Designing a helical minibinder for bacterial RsfS

The chemical problem at this site on the ribosomal silencing factor RsfS is how to cover exposed aromatic and aliphatic side chains while accommodating the acidic groups and backbone atoms among them. Burying greasy surface generally helps binding, but a polar group that loses its water needs a new partner.

Target sequence: MTQPILKKELQTDLVRLLADHKAKNITVLNVSQLTDITDHLIICTGNSNRHVKTLAQYLITAAKAKNMTIYGLEGEKEGEWILIDLVDVVVHIMLPQEREFYNLEKLWGTVNKT

Starting binder: PSKFERLFEKALRDGELKSLLPAVPVLIARMMRKYGLPYDKEFTRKFFKRALKAIEKGDIEEIKKLFYFLIDRVFN

The two are predicted to dock like this:
Amino acid sequence: MTQPILKKELQTDLVRLLADHKAKNITVLNVSQLTDITDHLIICTGNSNRHVKTLAQYLITAAKAKNMTIYGLEGEKEGEWILIDLVDVVVHIMLPQEREFYNLEKLWGTVNKT
Amino acid sequence: PSKFERLFEKALRDGELKSLLPAVPVLIARMMRKYGLPYDKEFTRKFFKRALKAIEKGDIEEIKKLFYFLIDRVFN
């Protein structure tokens, strides 16, 4: 049995999906050397609560089509910051205000930017 | 102990604690899910700000309190 090929292609596929649906400022961080909670973070911005929710729904639908485990889905009701936990990849979809507040890519980029 | 706990203890020694802050929202989300609690955005925001402030002040006791709180609940 070959190993699932989706790990490396997963973050690429998700980034393409987000870009196709007009997510802004899509950043992918490899955090596997910083922590064992996940391997990659994808951080992107939606321009409205509805857009953030729609982006999340596209990701959820794609994950289900690939028979992936959705370990957690948080914040979907409000659409201000949605966290989609796919175990090996965590996706943050944020309004601009939420993204500026957490500044996640700057904090990790300071240590692991390549 | 979990790999995250070992990385935290290394970061305490090395003074590289800010690199762990992006894990905080994920750990809180996993904790809330583990205990059957709805995701609490305000708790997450307050916890993150408190952790950042503690790191900026070099308040080692506060840093340990906050991170071991999450580690204990997520990994144990």

All structures here are models, and the effects on binding are predictions from their interfaces rather than measurements.

The binder begins with its first helix against the target loop around Asp36, its second running across target Leu107, Trp81 and Tyr71, and its third near target Phe101 and Tyr102. Mutations always refer to the binder. Each mutant is compared with the baseline, meaning the best design so far.

1. Lys18Leu, Leu20Ala and Arg33Phe together are disfavored by the calculation. In the baseline, Lys18 rests on target Leu107, Leu20 grazes target Leu34, and Arg33 lies against target Tyr71 and hydrogen-bonds to its backbone. Phenylalanine cannot make that bond, but the mutant has no reliable pose, so the cause is unresolved. The starting design stays.

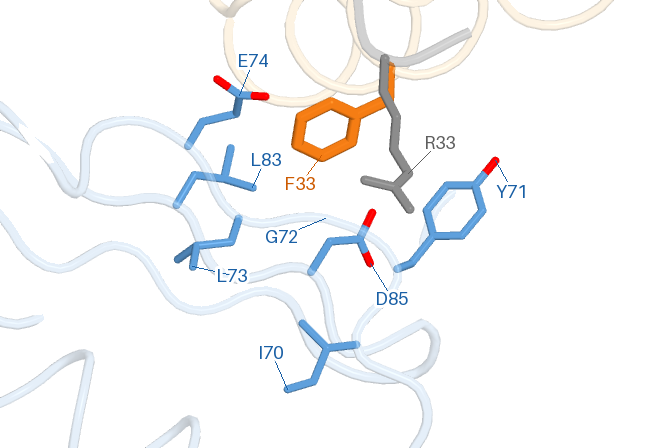
Arg33Phe near target Tyr71 and Asp85, with the old side chain gray, the new one orange and target residues blue. Here and below, any dashes link polar atoms that lie close in one sampled model; the discussion ignores those that don't recur across predictions.

2. Pro25His, in the second helix, is expected to enhance affinity greatly. Proline touches only target Trp81, whereas histidine also reaches target Glu74 and Leu83. The whole binder shifts: Leu7 and Ala11 move onto target Leu107, which Lys18 and Leu21 leave, and Leu7 also meets target Trp108. The gain may owe as much to this new seating as to the imidazole. This becomes the baseline.

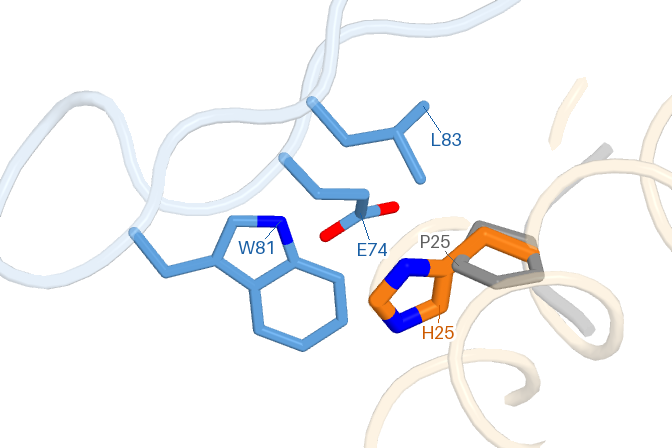
Pro25His with target Glu74, Trp81 and Leu83, the old binder overlaid on the new pose.

3. With Lys3Met, Leu7Arg and Arg30Leu, the binder is far less likely to bind, by the model. No dependable pose emerges. Leu7Arg puts a charge where leucine covered target Leu107 and Trp108. Arg30Leu gives up a salt bridge to target Asp85 and hydrogen bonds to the backbone of target Ile37 and Val87, while Met3 cannot replace lysine's bond to the backbone of target Ser32. Several causes are plausible, and none of the mutations is kept.

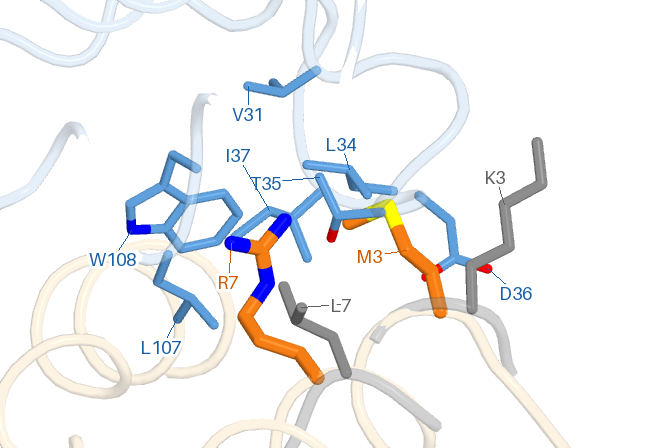
Leu7Arg and Lys3Met, overlaid on the earlier pose, near target Asp36, Leu107 and Trp108.

4. Met32Phe, Arg33Lys and Lys41Arg leave predicted affinity about the same. Position 32 has no lasting target contact either way. Lys33 still leans on target Tyr71, though without arginine's hydrogen bond. In the third helix, Arg41 reproduces lysine's salt bridge to target Glu76 and its bond to the backbone of target Leu73, so either cation seems to serve. The baseline is unchanged.

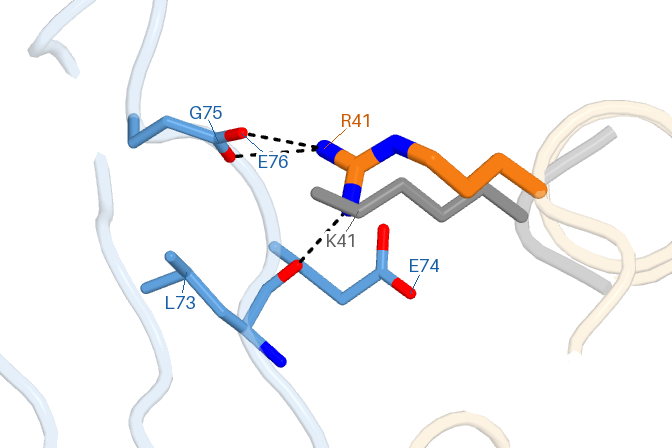
Lys41Arg beside target Leu73 and Glu76.

5. The pairing of Glu16Leu with Tyr35His is computed to be favorable. Glu16, in the second helix, formed a salt bridge with target Lys106. Leucine gives that up but lies against both that lysine and target Leu107, and nonpolar burial may be worth more than an exposed ion pair. Binder Ser19 also loses a backbone hydrogen bond to target Tyr102. Position 35 stays off the interface, making Leu16 the likelier contributor, although this mutant cannot separate them. Both are carried forward.

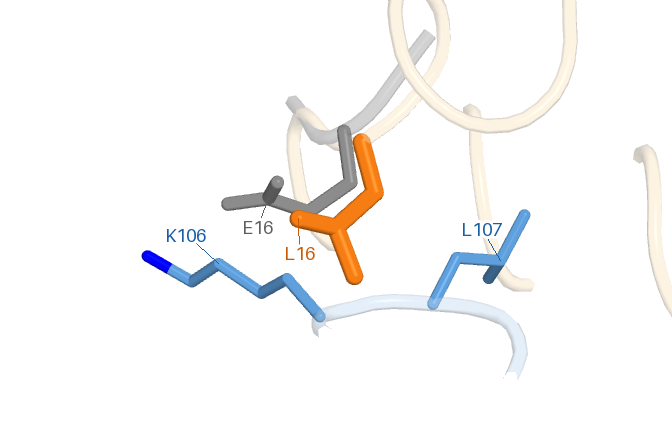
Glu16Leu beside target Lys106 and Leu107.

6. Arg33Lys alone is neutral in the calculation. Both side chains rest on target Tyr71, presumably through the methylene stretch they have in common. Arg33 stays.

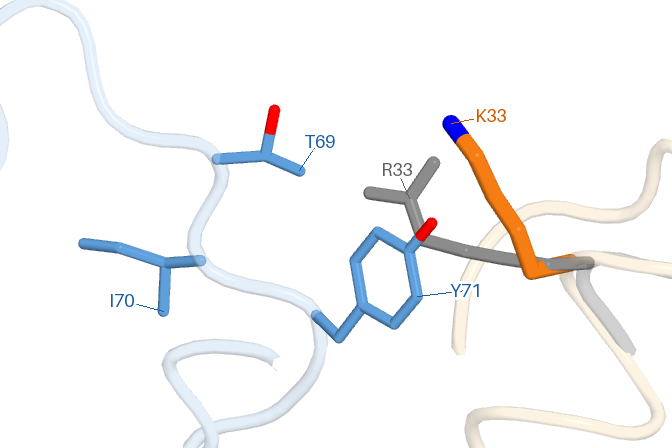
Arg33Lys next to target Thr69, Ile70 and Tyr71.

7. Ser19Asn, Ala29Arg and Phe48Arg are expected to hurt. Asn19 preserves serine's hydrogen bonds to target Tyr102, Asn103 and Trp108, and Arg29 adds a salt bridge to target Glu74 and a bond to the backbone of target Tyr71. Phe48, however, lay against target Trp81 and Tyr102, and arginine keeps the former contact while only hydrogen-bonding to the latter. Lost aromatic packing could outweigh the polar gains, though no mutation is isolated. The set is dropped.

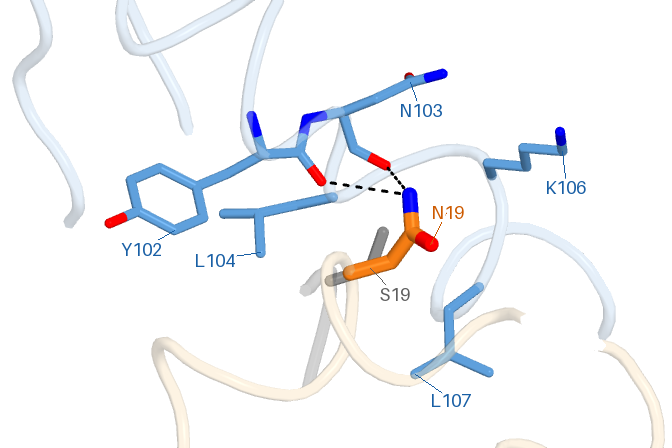
Ser19Asn near target Tyr102, Asn103 and Leu107.

8. Combining Arg33Lys with Ile63Thr makes no appreciable difference to predicted binding. Lysine again takes arginine's place on target Tyr71, and position 63, in the fourth helix, has no regular contact with RsfS as either residue. Neither is adopted.

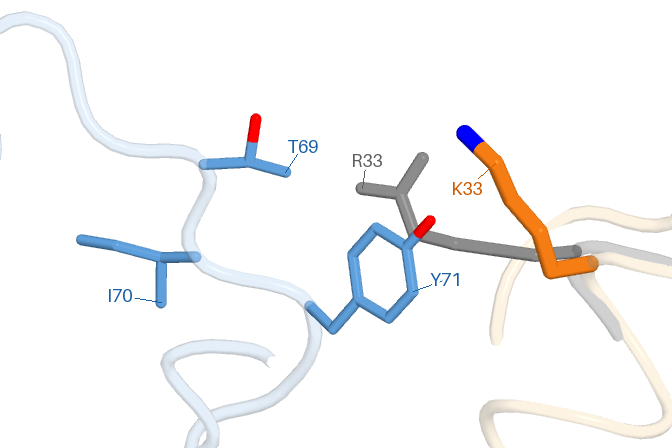
Arg33Lys by target Ile70 and Tyr71.

9. Lys65Arg is expected neither to help nor to hurt. This fourth-helix swap conserves the charge, and neither residue engages the target consistently. The baseline stands.

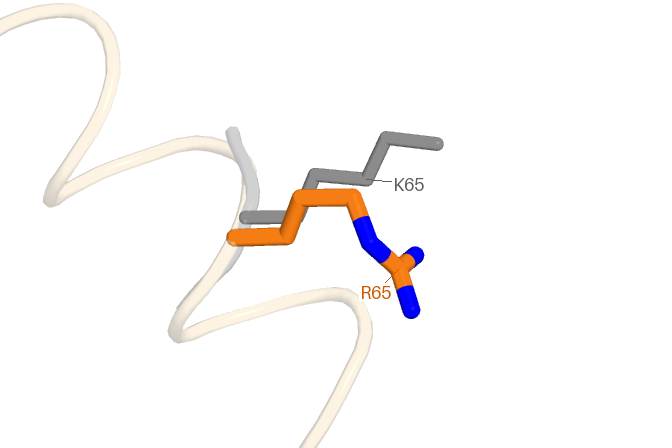
Lys65Arg, with no target residue close enough to be drawn.

10. Arg6Lys with Arg33Lys is about as likely to bind as the baseline, by the model. Position 6, in the first helix, makes no stable contact before or after, and position 33 keeps its place on target Tyr71. The pair is not retained.

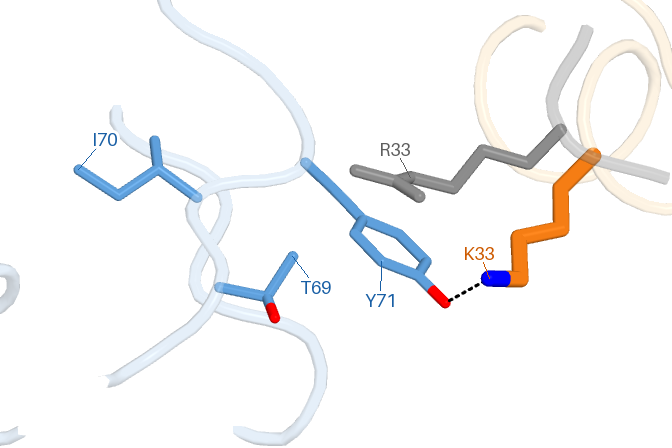
Arg33Lys alongside target Thr69 and Tyr71.

11. Arg6Lys, His25Pro and Arg33Lys together are favored by the calculation. The two lysines were just neutral as a pair, which points to proline. It keeps histidine's contacts with target Glu74 and Leu83 but not Trp81. Binder Leu21, Val26 and Tyr39 gain contacts with target Tyr102, Leu83 and Gly72, respectively, and Lys33 now hydrogen-bonds to target Tyr71, which binder Arg30 no longer lies against. Since histidine beat proline earlier, the preference seems to depend on context: with Leu16 present and the binder reseated, the smaller ring may let its neighbors settle closer. All three enter the baseline.

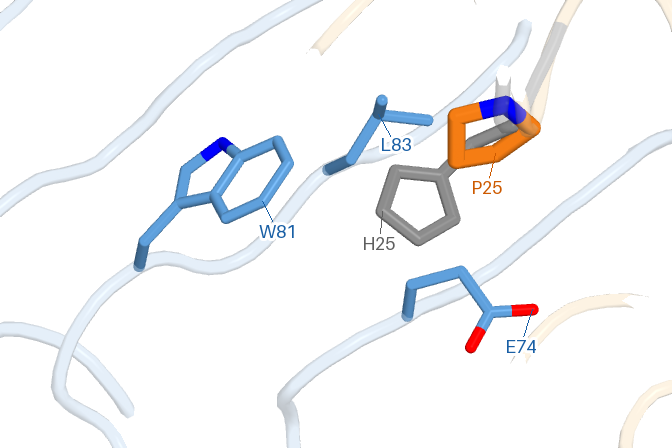
His25Pro with target Glu74, Trp81 and Leu83.

12. Leu16Glu is computed to be strongly unfavorable. Leucine's contacts with target Lys106 and Leu107 disappear, and glutamate merely brushes target Thr114 without restoring the old salt bridge. Binder Pro25 and Thr44 also leave target Glu74, and Tyr39 leaves target Gly72. This single change supports the idea that Leu16 drove the gain in mutant 5 and helps seat the whole binder. Leucine stays.

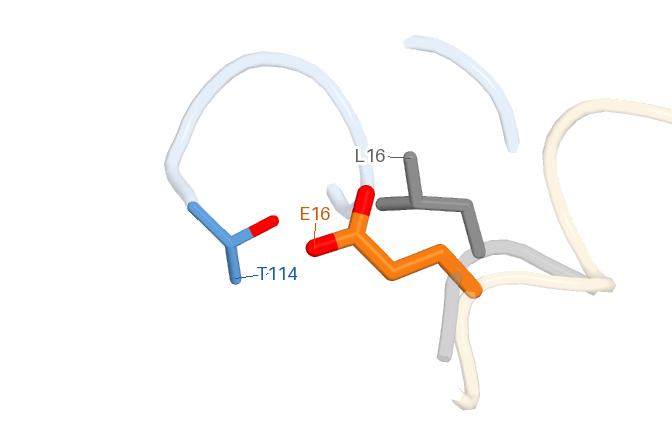
Leu16Glu and target Thr114, the old binder overlaid on the new pose.

13. Phe4Leu is expected to reduce affinity sharply. Phe4, in the first helix, lies on target Ile37 and hydrogen-bonds through its backbone to target Asp36; with leucine, the model finds no convincing pose. Leucine is also hydrophobic and has the same backbone, so the ring's size or flat shape probably matters. Phe4 is kept.

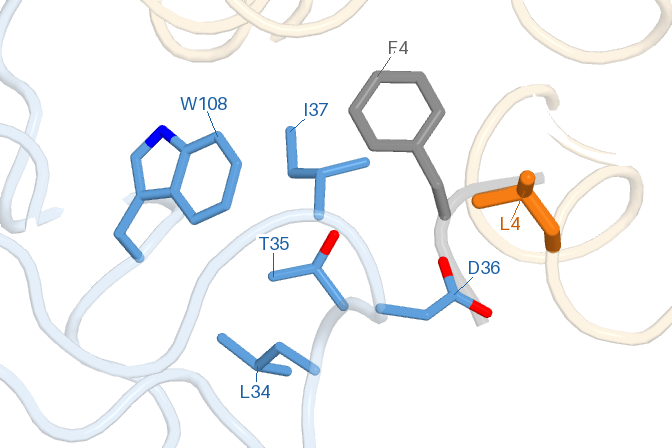
Phe4Leu, overlaid on the earlier pose, near target Asp36, Ile37 and Trp108.

14. The calculation heavily disfavors Leu16Val, Leu21Ile and Leu52Phe. All three stay nonpolar but change partners. Position 16 moves from target Lys106 and Leu107 to Leu34, position 21 from target Tyr102 to Leu107, and position 52 from target Phe101 to Asn103 and Leu107. Binder Leu20 also loses target Trp108. Shape evidently counts as well as hydrophobicity, and beta-branched residues suit helices less well, but the blame cannot be divided. The leucines remain.

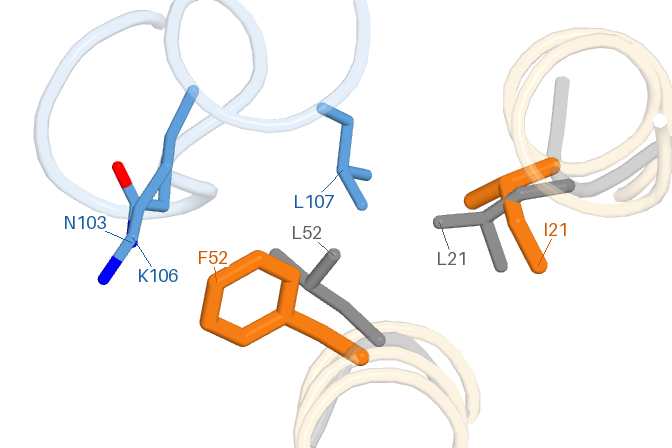
Leu52Phe and Leu21Ile near target Asn103, Lys106 and Leu107, the old binder overlaid on the new pose.

15. Ser19Leu plus Phe75Glu is expected to hurt badly. Ser19 hydrogen-bonded to the backbone of target Tyr102 and Asn103; leucine cannot, and touches only target Trp108. Phe75, in the fourth helix, covered target Asp36 and Ile37, whereas glutamate makes no lasting contact, perhaps repelled by the aspartate. The binder shifts, and Lys3 loses its hold on target Ser32 and Asp36. Either mutation could be responsible, and both are discarded.

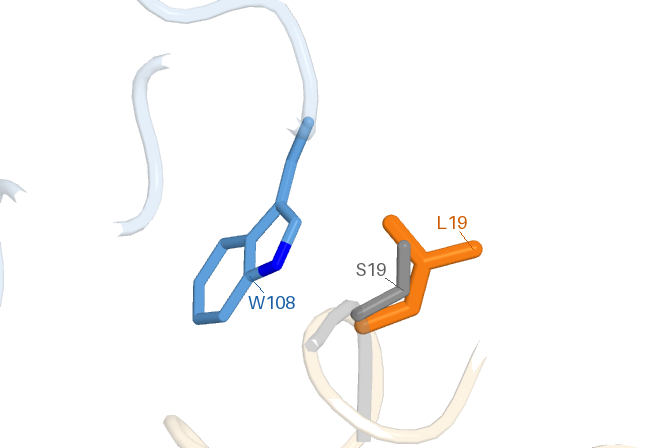
Ser19Leu by target Trp108, the old binder overlaid on the new pose.

16. Ala29Gln and Phe48Glu make the design less likely to bind, by the model. Alanine only skimmed target Tyr71 and Asp85, while glutamine reaches target Gly72. Glu48 loses target Tyr102 and scarcely meets Trp81, and binder Tyr39 and Thr44 lose target Gly72 and Glu74. As in mutant 7, a charge replaces Phe48 while position 29 grows, so lost aromatic packing and crowding both remain possible explanations. The baseline holds.

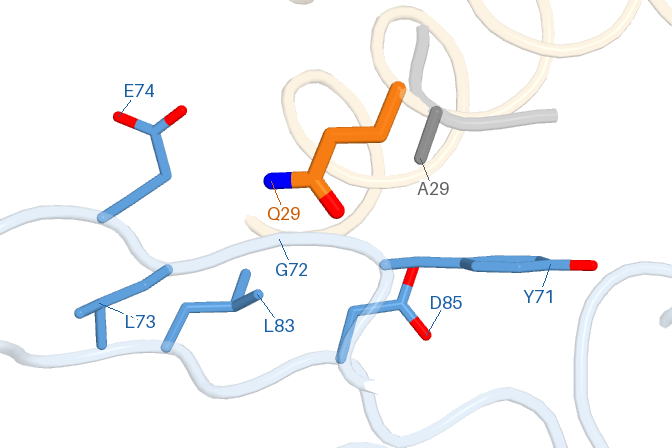
Ala29Gln near target Tyr71, Gly72 and Asp85.

17. Phe75Tyr has essentially no effect on computed affinity. Tyrosine stays against target Asp36 and adds a hydrogen bond to it, but loses target Ile37. Binder Lys3 stops packing against that aspartate, and Phe4 loses its backbone bond to it. The gains and losses appear to cancel, so Phe75 stays.

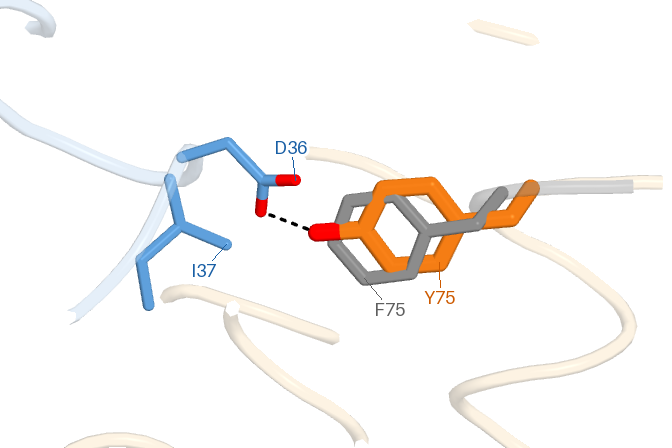
Phe75Tyr beside target Asp36 and Ile37.

18. Lys3Ala with Arg45Met is neither favored nor disfavored by the calculation. Ala3 loses the hydrogen bond to target Ser32 but keeps the contact with target Thr35 and the backbone bond to Asp36. Arg45 hardly reached target Glu74, and methionine has no consistent partner. Neither original side chain looks essential, and the baseline is retained.

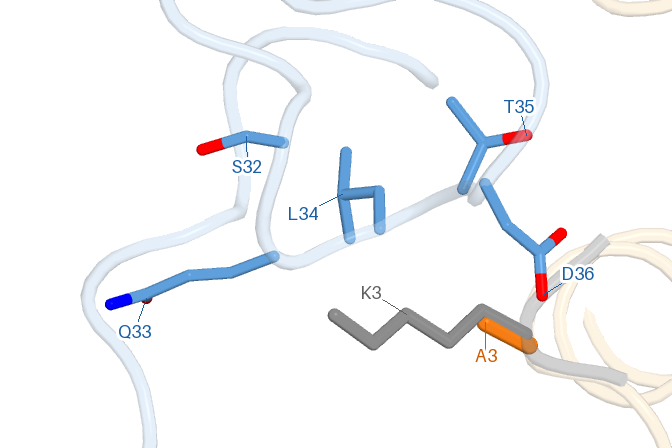
Lys3Ala along the target loop from Ser32 to Asp36.

The best design overall is mutant 11, which has a confidently modelled interface and is predicted to bind far better than the start. It carries Arg6Lys, Glu16Leu, Arg33Lys and Tyr35His, with position 25 back at proline.

Final binder: PSKFEKLFEKALRDGLLKSLLPAVPVLIARMMKKHGLPYDKEFTRKFFKRALKAIEKGDIEEIKKLFYFLIDRVFN

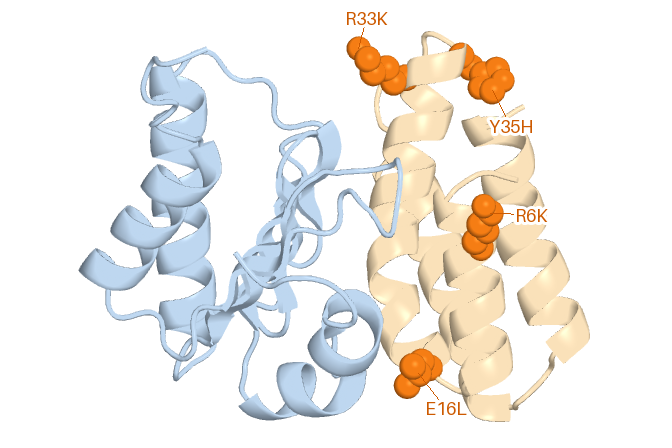
The final complex, with the target pale blue, the binder pale orange and side chains that differ from the start as orange spheres.

For this target, the predictions favor well-fitted nonpolar side chains. The clearest cases are binder Leu16 against target Lys106 and Leu107, and Phe4 against target Ile37. Binder Leu7 and Leu20 cover target Leu107 and Trp108, Pro22 and Phe48 meet target Trp81 and Tyr102, and Leu21 and Leu52 touch target Tyr102 and Phe101, although none of these is tested alone. Position 75 accepts either phenylalanine or tyrosine, and the choice between proline and histidine at 25 depends on the rest of the design.

The polar groups worth preserving appear to be binder Ser19, bonded to the target backbone at Tyr102 and Asn103, and Arg30, paired with target Asp85, though that evidence comes from combined mutations. Lysine or arginine serves at binder positions 33 and 41, and positions 3, 6, 32, 45, 63 and 65 tolerate the substitutions tried.

The calculations argue against glutamate at binder position 16 and leucine at 4. Less directly, they warn against charges at 7, 48 or 75, long side chains at 29, nonpolar replacements at 19 or 30, and treating hydrophobic residues as interchangeable.